The starting design is a 90-residue helical minibinder that lays its second and third helices against a putative EF-hand domain protein from Strigomonadinae. Structures and changes in binding all come from computer prediction, and none is a laboratory measurement.

Target sequence: MTLNEAQKNQVRLHFLLLDEDSDGKIEVSQLGSFLRAAGLYPTDAEVQGITGVVDPDGTGQVTEERALEAVESLWPRRTSAEELREAFKVLDEDSDGYLTATDLRHILVNLGLKLSQEEADKVIAMVDKDDESFINIDDLITLLMTPKPLR

Starting binder: MDLEELLREMYRDFMEAEDLEEMLEAIEYRMEIFTEEYMEARERLKEEGTEEAREEVRFLREVLIALLEVWDEVYYSLEIEEEAEEEENQ

Co-folded model of the target and the binder:
């Protein structure tokens, strides 16, 4: 799967908003945030690895072209909604489309995302709007799939 | 017009779309317009350096961030619906 032109334009706009000096470059320290804004969730090791590709001379800065290349190189490994749904089906023992807050917290802290307890509680609060302790799987997938714009 | 009023008017227009694809196109049209205005405002700030120019850049930045949030929500809602449909057919 590759980015289409609409997705590339969104990535370019995120870059434009990060490039406050209008010099066509962002700081290497912003690369992780930029990738997350594009809907990617690289590990610190992956960010470090891609840094060596996009800033091989160690200037500390990344051009728009190189930043887009980083997104394109990581895009095939992006988790799909189908993959997330299949993973959550394993935990939805009643097959009713809901997870308990306890099960979700366990996944967020202990499995792929490795969030802190506080971070996991924030995610749960965002999807458990009525504080019912049951979380709609479709709402959770939408939250996880939707990139968070930089602020 | 202030930020909340502008956003409310644009969201109202987006909600007139018949489906998510049409809504996405309307959002993208507004993003193109405001991206051009943002770039022009940044040039004016660079040339003039006034607080008024700085406030204009800040305003347009917030408009674009809000449009990106809506674009992301609509775009990935379409992707999620398409992937769920494929699962049902498999």
């Amino acid at each position: 799967m590759t980015l289409n032109e609409a997705q590339k334009n969104q990535v370019r706009l995120h870059f434009l908003l990060l490039d406050e000096d209008s010099d066509g470059k962002i700081e290497v320290s912003q690369l992780g945030s930029f990738l997350r804004a594009a809907g990617l969730y690289p590990t610190d090791a992956e960010v470090q690895g891609i840094t060596g590709v996009v800033d091989p001379d160690g200037t500390g800065q990344v051009t728009e072209e190189r930043a887009l290349e980083a997104v394109e190189s990581l895009w095939p490994r992006r988790t799909s909604a189908e993959e997330l749904r299949e993973a959550f089906k394993v935990l939805d023992e009643d097959s009713d489309g809901y997870l308990t807050a306890t099960d979700l917290r366990h996944i967020l802290v202990n499995l792929g995302l490795k969030l802190s307890q506080e971070e996991a509680d924030k995610v749960i609060a965002m999807v458990d709007k009525d504080d019912e302790s049951f979380i709609n799987i479709d709402d959770l997938i939408t939250l996880l799939m939707t990139p968070k714009p930089l602020r | 017009m202030d930020l909340e009023e502008l956003l409310r008017e644009m969201y109202r227009d987006f909600m007139e779309a018949e489906d998510l694809e049409e809504m996405l196109e309307a959002i993208e049209y507004r993003m193109e317009i405001f991206t051009e205005e943002y770039m022009e405002a940044r040039e004016r700030l660079k040339e003039e350096g006034t607080e008024e120019a700085r406030e204009e850049v800040r305003f347009l930045r917030e408009v674009l961030i809000a449009l990106l949030e809506v674009w992301d929500e609509v775009y990935y809602s379409l992707e999620i619906e398409e992937e769920a449909e494929e699962e049902e057919n498999q």

The binder's second helix meets the target around Leu16 and the loop from Asp19 to Ser22. Its long third helix follows the target's first helix, passes the tail from Pro147 to Arg151, and ends beside the target's Ala81 and Glu82. Each mutant is compared with the parent, the best design up to that point.

Is Glu83Gln predicted to impair binding? The binder's Glu83 rests on the target's Ala81 and hydrogen-bonds to the backbone there and at Glu82. No; predicted binding is left about as it was, and the parent stays. Glutamine touches both residues and keeps the bond to Glu82, so the charge seems dispensable.

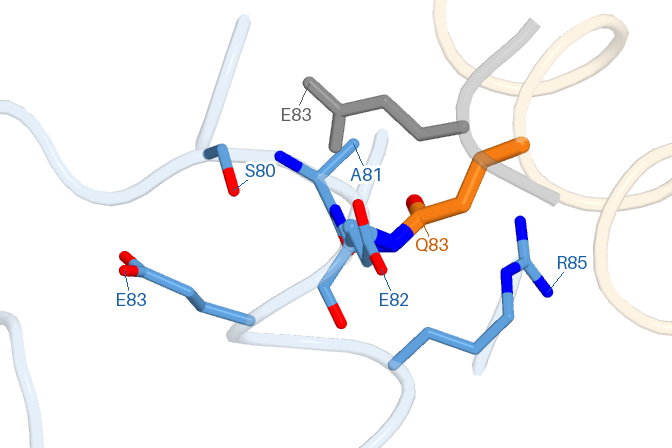
Glu83Gln beside the target's Ala81 and Glu82, with the old side chain gray, the new one orange and target residues blue. In every panel, a dashed line is a polar contact in that particular model; the text counts only contacts that most of the models share.

Would Tyr75Thr, Ala84Val and Glu87Asp hurt how the binder sticks? Tyr75 hydrogen-bonds to the target's Asn4 and Gln7, Ala84 has no lasting contact, and Glu87 lies near the target's like-charged Glu82 and Glu86. Yes, they are predicted to hurt badly. The mutant has no reliable placement to explain why, although threonine and valine both branch close to the backbone and may weaken the helix.

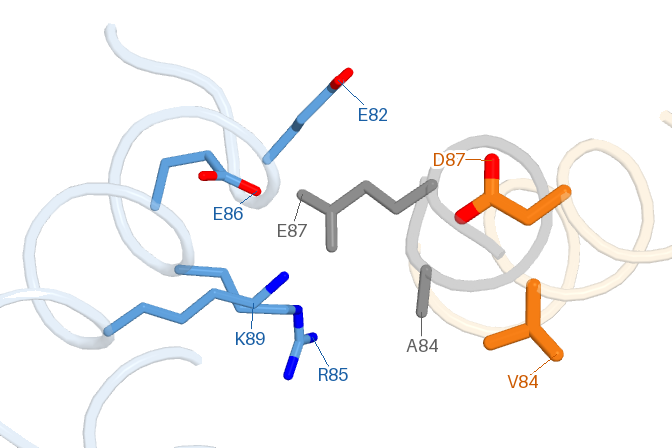
Ala84Val and Glu87Asp, overlaid on the parent's pose near the target's Glu82, Arg85, Glu86 and Lys89.

Is there any binding penalty from Tyr76Ala, which removes a ring lying against the target's Pro147? None; the prediction is a bonus, and this mutant becomes the parent. Alanine touches the target's Met145 instead. Small and well suited to helices, it may let the binder settle closer to the tail.

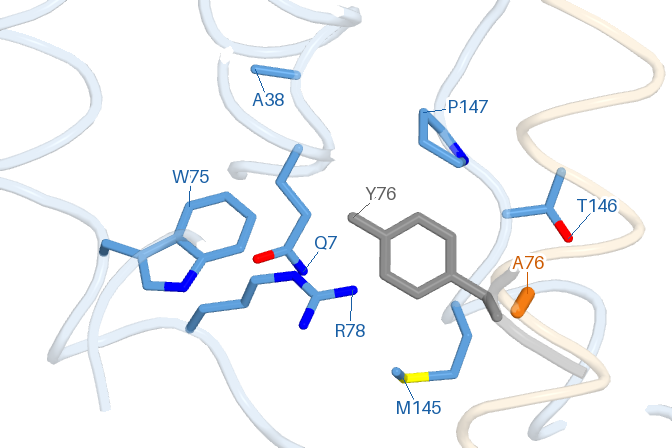
Tyr76Ala near the target's Arg78, Met145, Thr146 and Pro147.

Does Glu79Asp compromise binding relative to the parent? Glu79 forms a salt bridge with the target's Arg78. Yes, predicted binding is severely compromised. Aspartate only grazes the target's Arg78 and Met145. It has the same charge but is one carbon shorter, so reach probably matters.

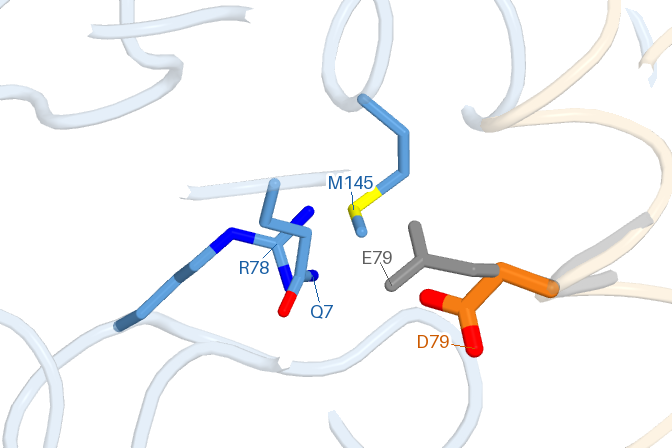
Glu79Asp with the target's Gln7, Arg78 and Met145.

If we swap in Arg61Tyr, Ile65Val and Glu69Phe, does the binder hold on any differently? Arg61 bonds to the backbone of the target's Leu17 and pairs with its Glu20, while Ile65 and Glu69 lean on the target's Arg151 and Pro149, respectively. Yes, it is predicted to lose much of its hold. No dependable binding arrangement emerges. Losing the arginine's charge pair could contribute, but the three effects cannot be separated.

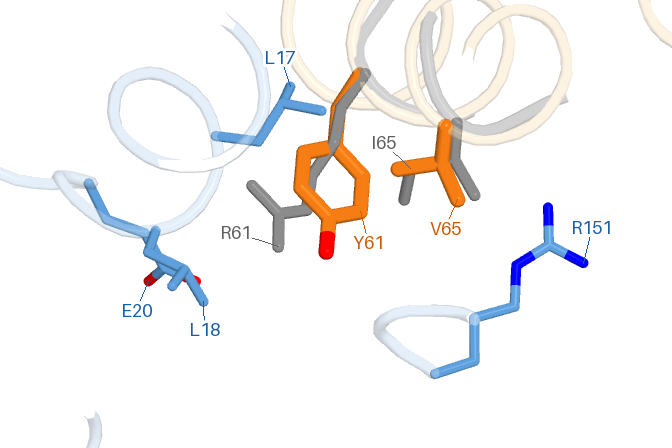
Arg61Tyr and Ile65Val, superimposed on the parent's pose by the target's Leu17, Glu20 and Arg151.

Hypothetically, would Arg42Leu and Leu68Phe make binding worse or better? Arg42 hydrogen-bonds to the target's Ser22 and to its backbone at Leu16, Asp19 and Glu20. Leu68 nestles among the target's Gln10, Leu13 and His14. Much worse, by prediction. The binder shifts, bringing Leu42 to the target's Asp23 and Gly24, and Phe68 to its Asn9, Arg12, Leu13 and Leu16. Leucine cannot replace the arginine's bonds, and the ring may be too bulky for the original site.

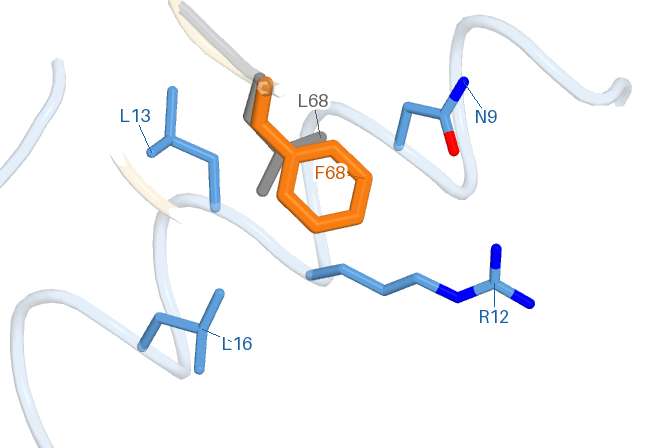
Leu68Phe by the target's Asn9, Arg12, Leu13 and Leu16, with the parent overlaid on the mutant's pose.

Does Glu83Ala, removing the side chain that bonds to the backbone of the target's Ala81 and Glu82, impair binding? No; predicted binding is essentially intact, and the parent is retained. Alanine still touches both residues. As with glutamine, this suggests the position needs little from its side chain.

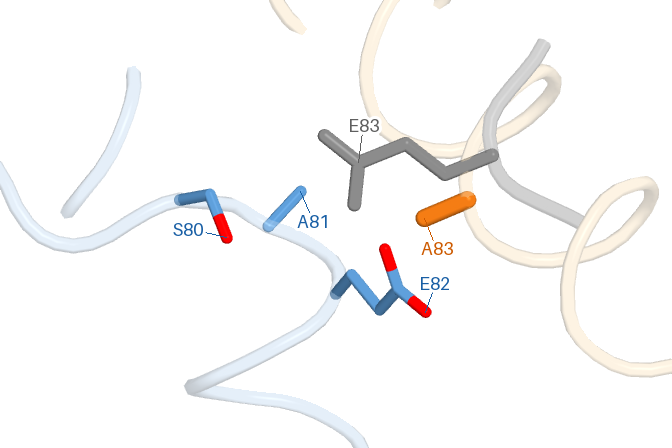
Glu83Ala next to the target's Ser80, Ala81 and Glu82.

Would Glu62Arg and Leu64Ile hurt the binder's grip? Glu62 pairs with the target's Arg151, and Leu64 covers its Leu13 and Leu17. Yes, a large loss is predicted, and the mutant's position becomes uncertain. Arginine facing arginine could repel, and isoleucine may fit the leucine patch poorly; either or both could be responsible.

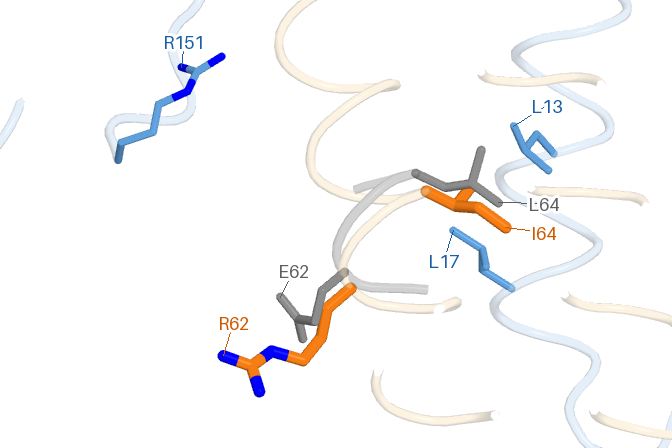
Glu62Arg and Leu64Ile with the target's Leu13, Leu17 and Arg151.

Is there a penalty for Ile80Ala, which trims a side chain set against the target's Ala81, Ile141 and Thr142? Yes, a heavy one is predicted. Alanine makes no sustained contact, and the binder's Ala76 loses touch with the target's Met145. This largely nonpolar patch apparently needs more than a methyl group.

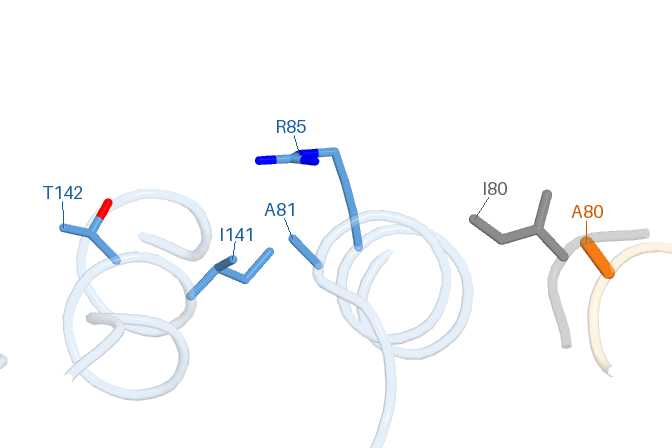
Ile80Ala facing the target's Ala81, Ile141 and Thr142.

Do Glu28Lys and Arg42Ile compromise binding? Glu28 merely brushes the target's Ala6, whereas Arg42 bonds along the loop leading to the target's Ser22. Yes, the predicted loss is large, and no trustworthy pose remains. Isoleucine's inability to form those bonds is a plausible cause, though the charge reversal may also matter.

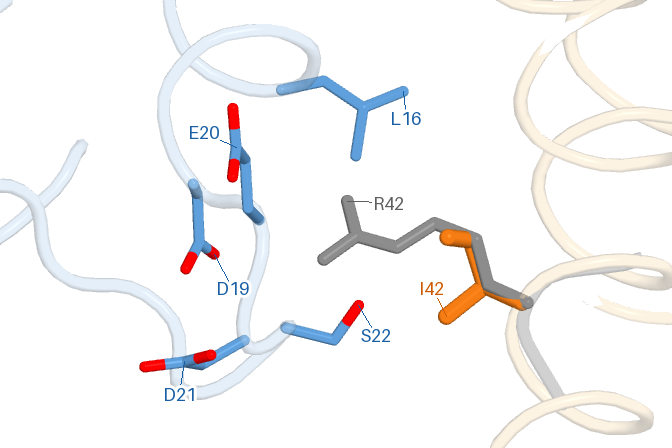
Arg42Ile, placed on the parent's pose beside the target's Leu16 and its loop from Asp19 to Ser22.

With Met39Ser, Arg42Ala and Asp72Glu swapped in, does the binder hold on differently? Met39 rests on the target's Leu16, Arg42 bonds to the adjoining loop, and Asp72 bonds to the target's Gln10 while touching its Pro147. Yes, its predicted hold weakens. Ser39 and Ala42 scarcely reach the target, while Glu72 keeps aspartate's contacts and adds a bond to the target's His14. That gain may be outweighed by the losses on the binder's second helix.

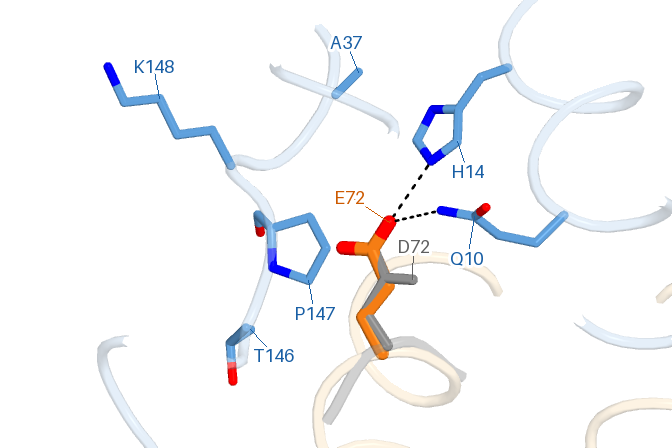
Asp72Glu among the target's Gln10, His14, Thr146 and Pro147.

Would Ile65Leu, Asp72Glu and Glu83Ala make binding worse or better? The original residues meet the target at Arg151, at Gln10 and Pro147, and at Ala81 and Glu82, respectively. Worse, according to the prediction. Leu65 adds contact with the target's Leu17, Glu72 keeps both partners, and Ala83 touches only the target's Glu82. These contacts do not readily explain the decline.

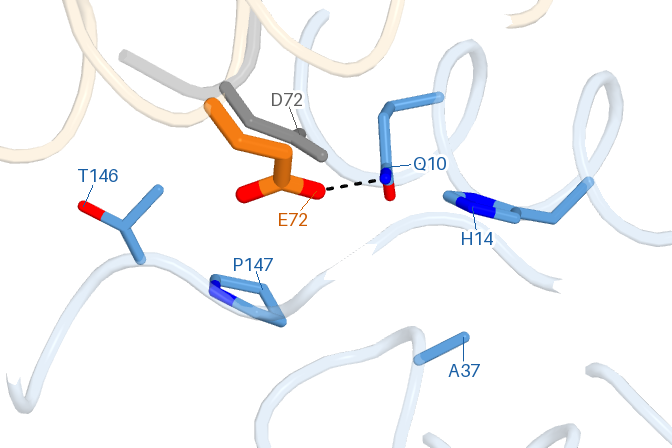
Asp72Glu with the target's Gln10, His14 and Pro147.

Does Trp71Gln impair binding? Trp71 spreads over the target's Ala6, Gln7 and Gln10. Yes, predicted binding is greatly impaired. Glutamine bonds to the target's Gln10 but gives up the broad packing, and the binder's Tyr75 loses its contacts too. A hydrogen bond seems a poor exchange for a large aromatic surface here.

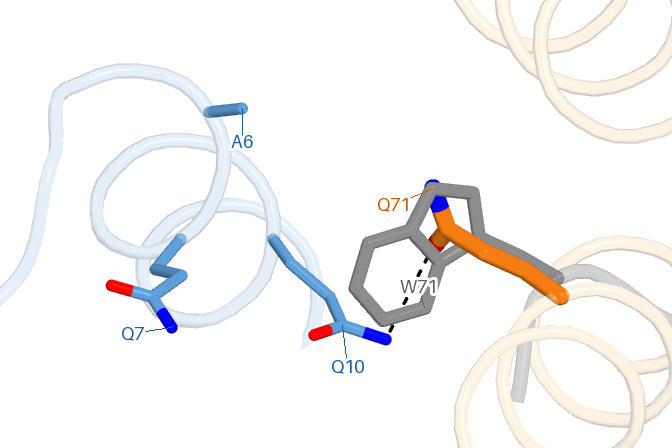
Trp71Gln against the target's Ala6, Gln7 and Gln10.

Would Thr35Met hurt, given that Thr35 only skims the target's Leu13 and Leu16? Yes, it is predicted to hurt. Methionine does pack against the target's Leu13, so the contacts leave the loss unexplained; the longer side chain may crowd its neighbors.

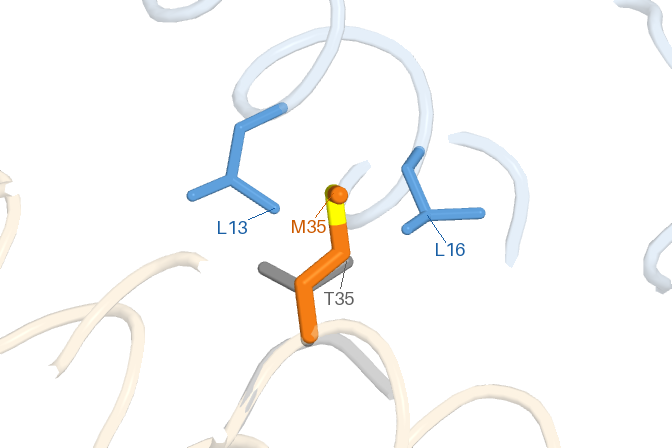
Thr35Met near the target's Leu13 and Leu16.

Is there any penalty from Ile65Leu with Asp72Asn? Ile65 touches the target's Arg151, and Asp72 its Gln10 and Pro147. None; binding is predicted to improve, and both substitutions pass into the new parent. Leu65 now spans the target's Leu17, Pro149 and Arg151. Asn72 bonds to the backbone of the target's Pro147, plausibly because its amide can donate a hydrogen bond, unlike a charged aspartate. Leu65 also appeared in a weaker mutant with Glu72, which hints that position 72 matters, but neither substitution is tested alone.

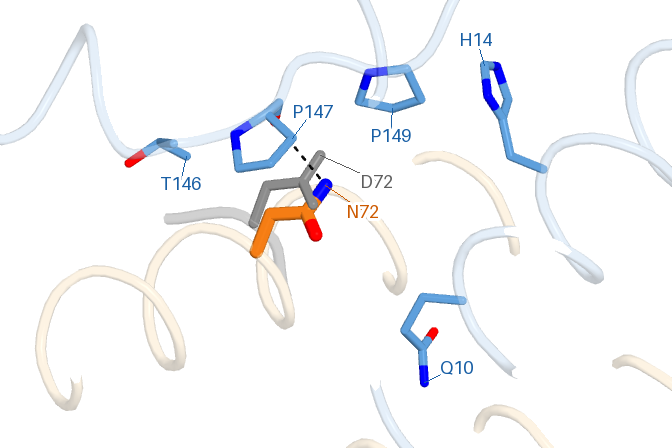
Asp72Asn near the target's Gln10, Thr146, Pro147 and Pro149.

Do Tyr75Glu, Ile80Val and Glu83Ala compromise binding? In this parent, Tyr75 bonds to the target's Asn4 and Gln7, Ile80 lies on its Thr142 and Met145, and Glu83 bonds to its backbone at Ala81 and Glu82. No, they are a predicted improvement, and all three are kept. Glu75 hardly meets the target's Gln7, Val80 fits against its Asp138, Ile141 and Thr142, and Ala83 touches its Ala81 and Glu82. The binder's Glu79 also gains a backbone bond to the target's Ala81. Smaller side chains may seat this end of the helix better, though no single substitution can take the credit.

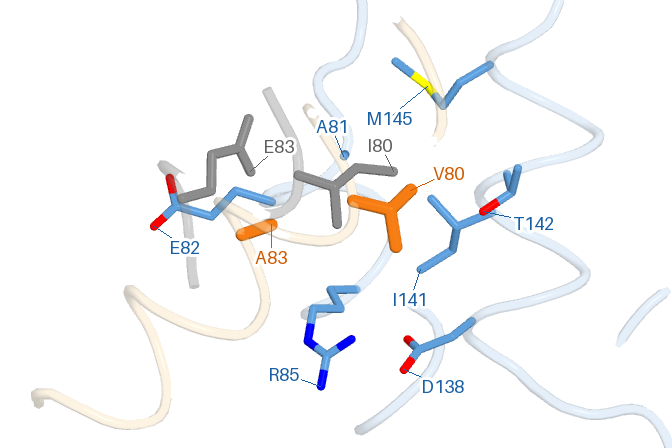
Ile80Val and Glu83Ala with the target's Ala81, Glu82, Asp138, Ile141 and Thr142.

That mutant is the best overall, combining Ile65Leu, Asp72Asn, Tyr75Glu, Tyr76Ala, Ile80Val and Glu83Ala. It is predicted to bind far better than the starting design, with a confidently modelled interface.

Final binder: MDLEELLREMYRDFMEAEDLEEMLEAIEYRMEIFTEEYMEARERLKEEGTEEAREEVRFLREVLLALLEVWNEVEASLEVEEAAEEEENQ

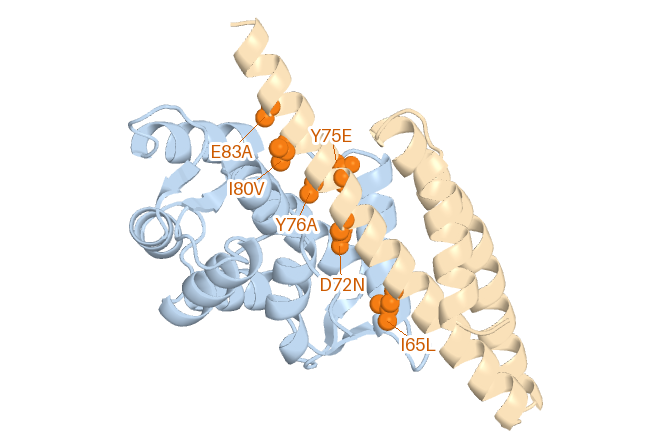
The final complex, with the target pale blue, the binder pale orange and side chains that differ from the start shown as orange spheres.

For this target, the predictions favor a broad aromatic side chain at binder position 71, glutamate at 79 to reach the target's Arg78, valine or isoleucine at 80, and a small residue at 76. With less certainty, since these positions change only in combination, they favor Arg42 and Arg61 at the target's acidic loop, Glu62 opposite its Arg151, leucines at 64, 65 and 68 along its first helix and tail, and Asn72 at its Pro147. Position 83 is tolerant, and 75 need not be tyrosine. The predictions argue against shortening Glu79, cutting position 80 down to alanine, trading Trp71 for glutamine or enlarging Thr35 to methionine, and every mutant lacking Arg42 is predicted to bind less well.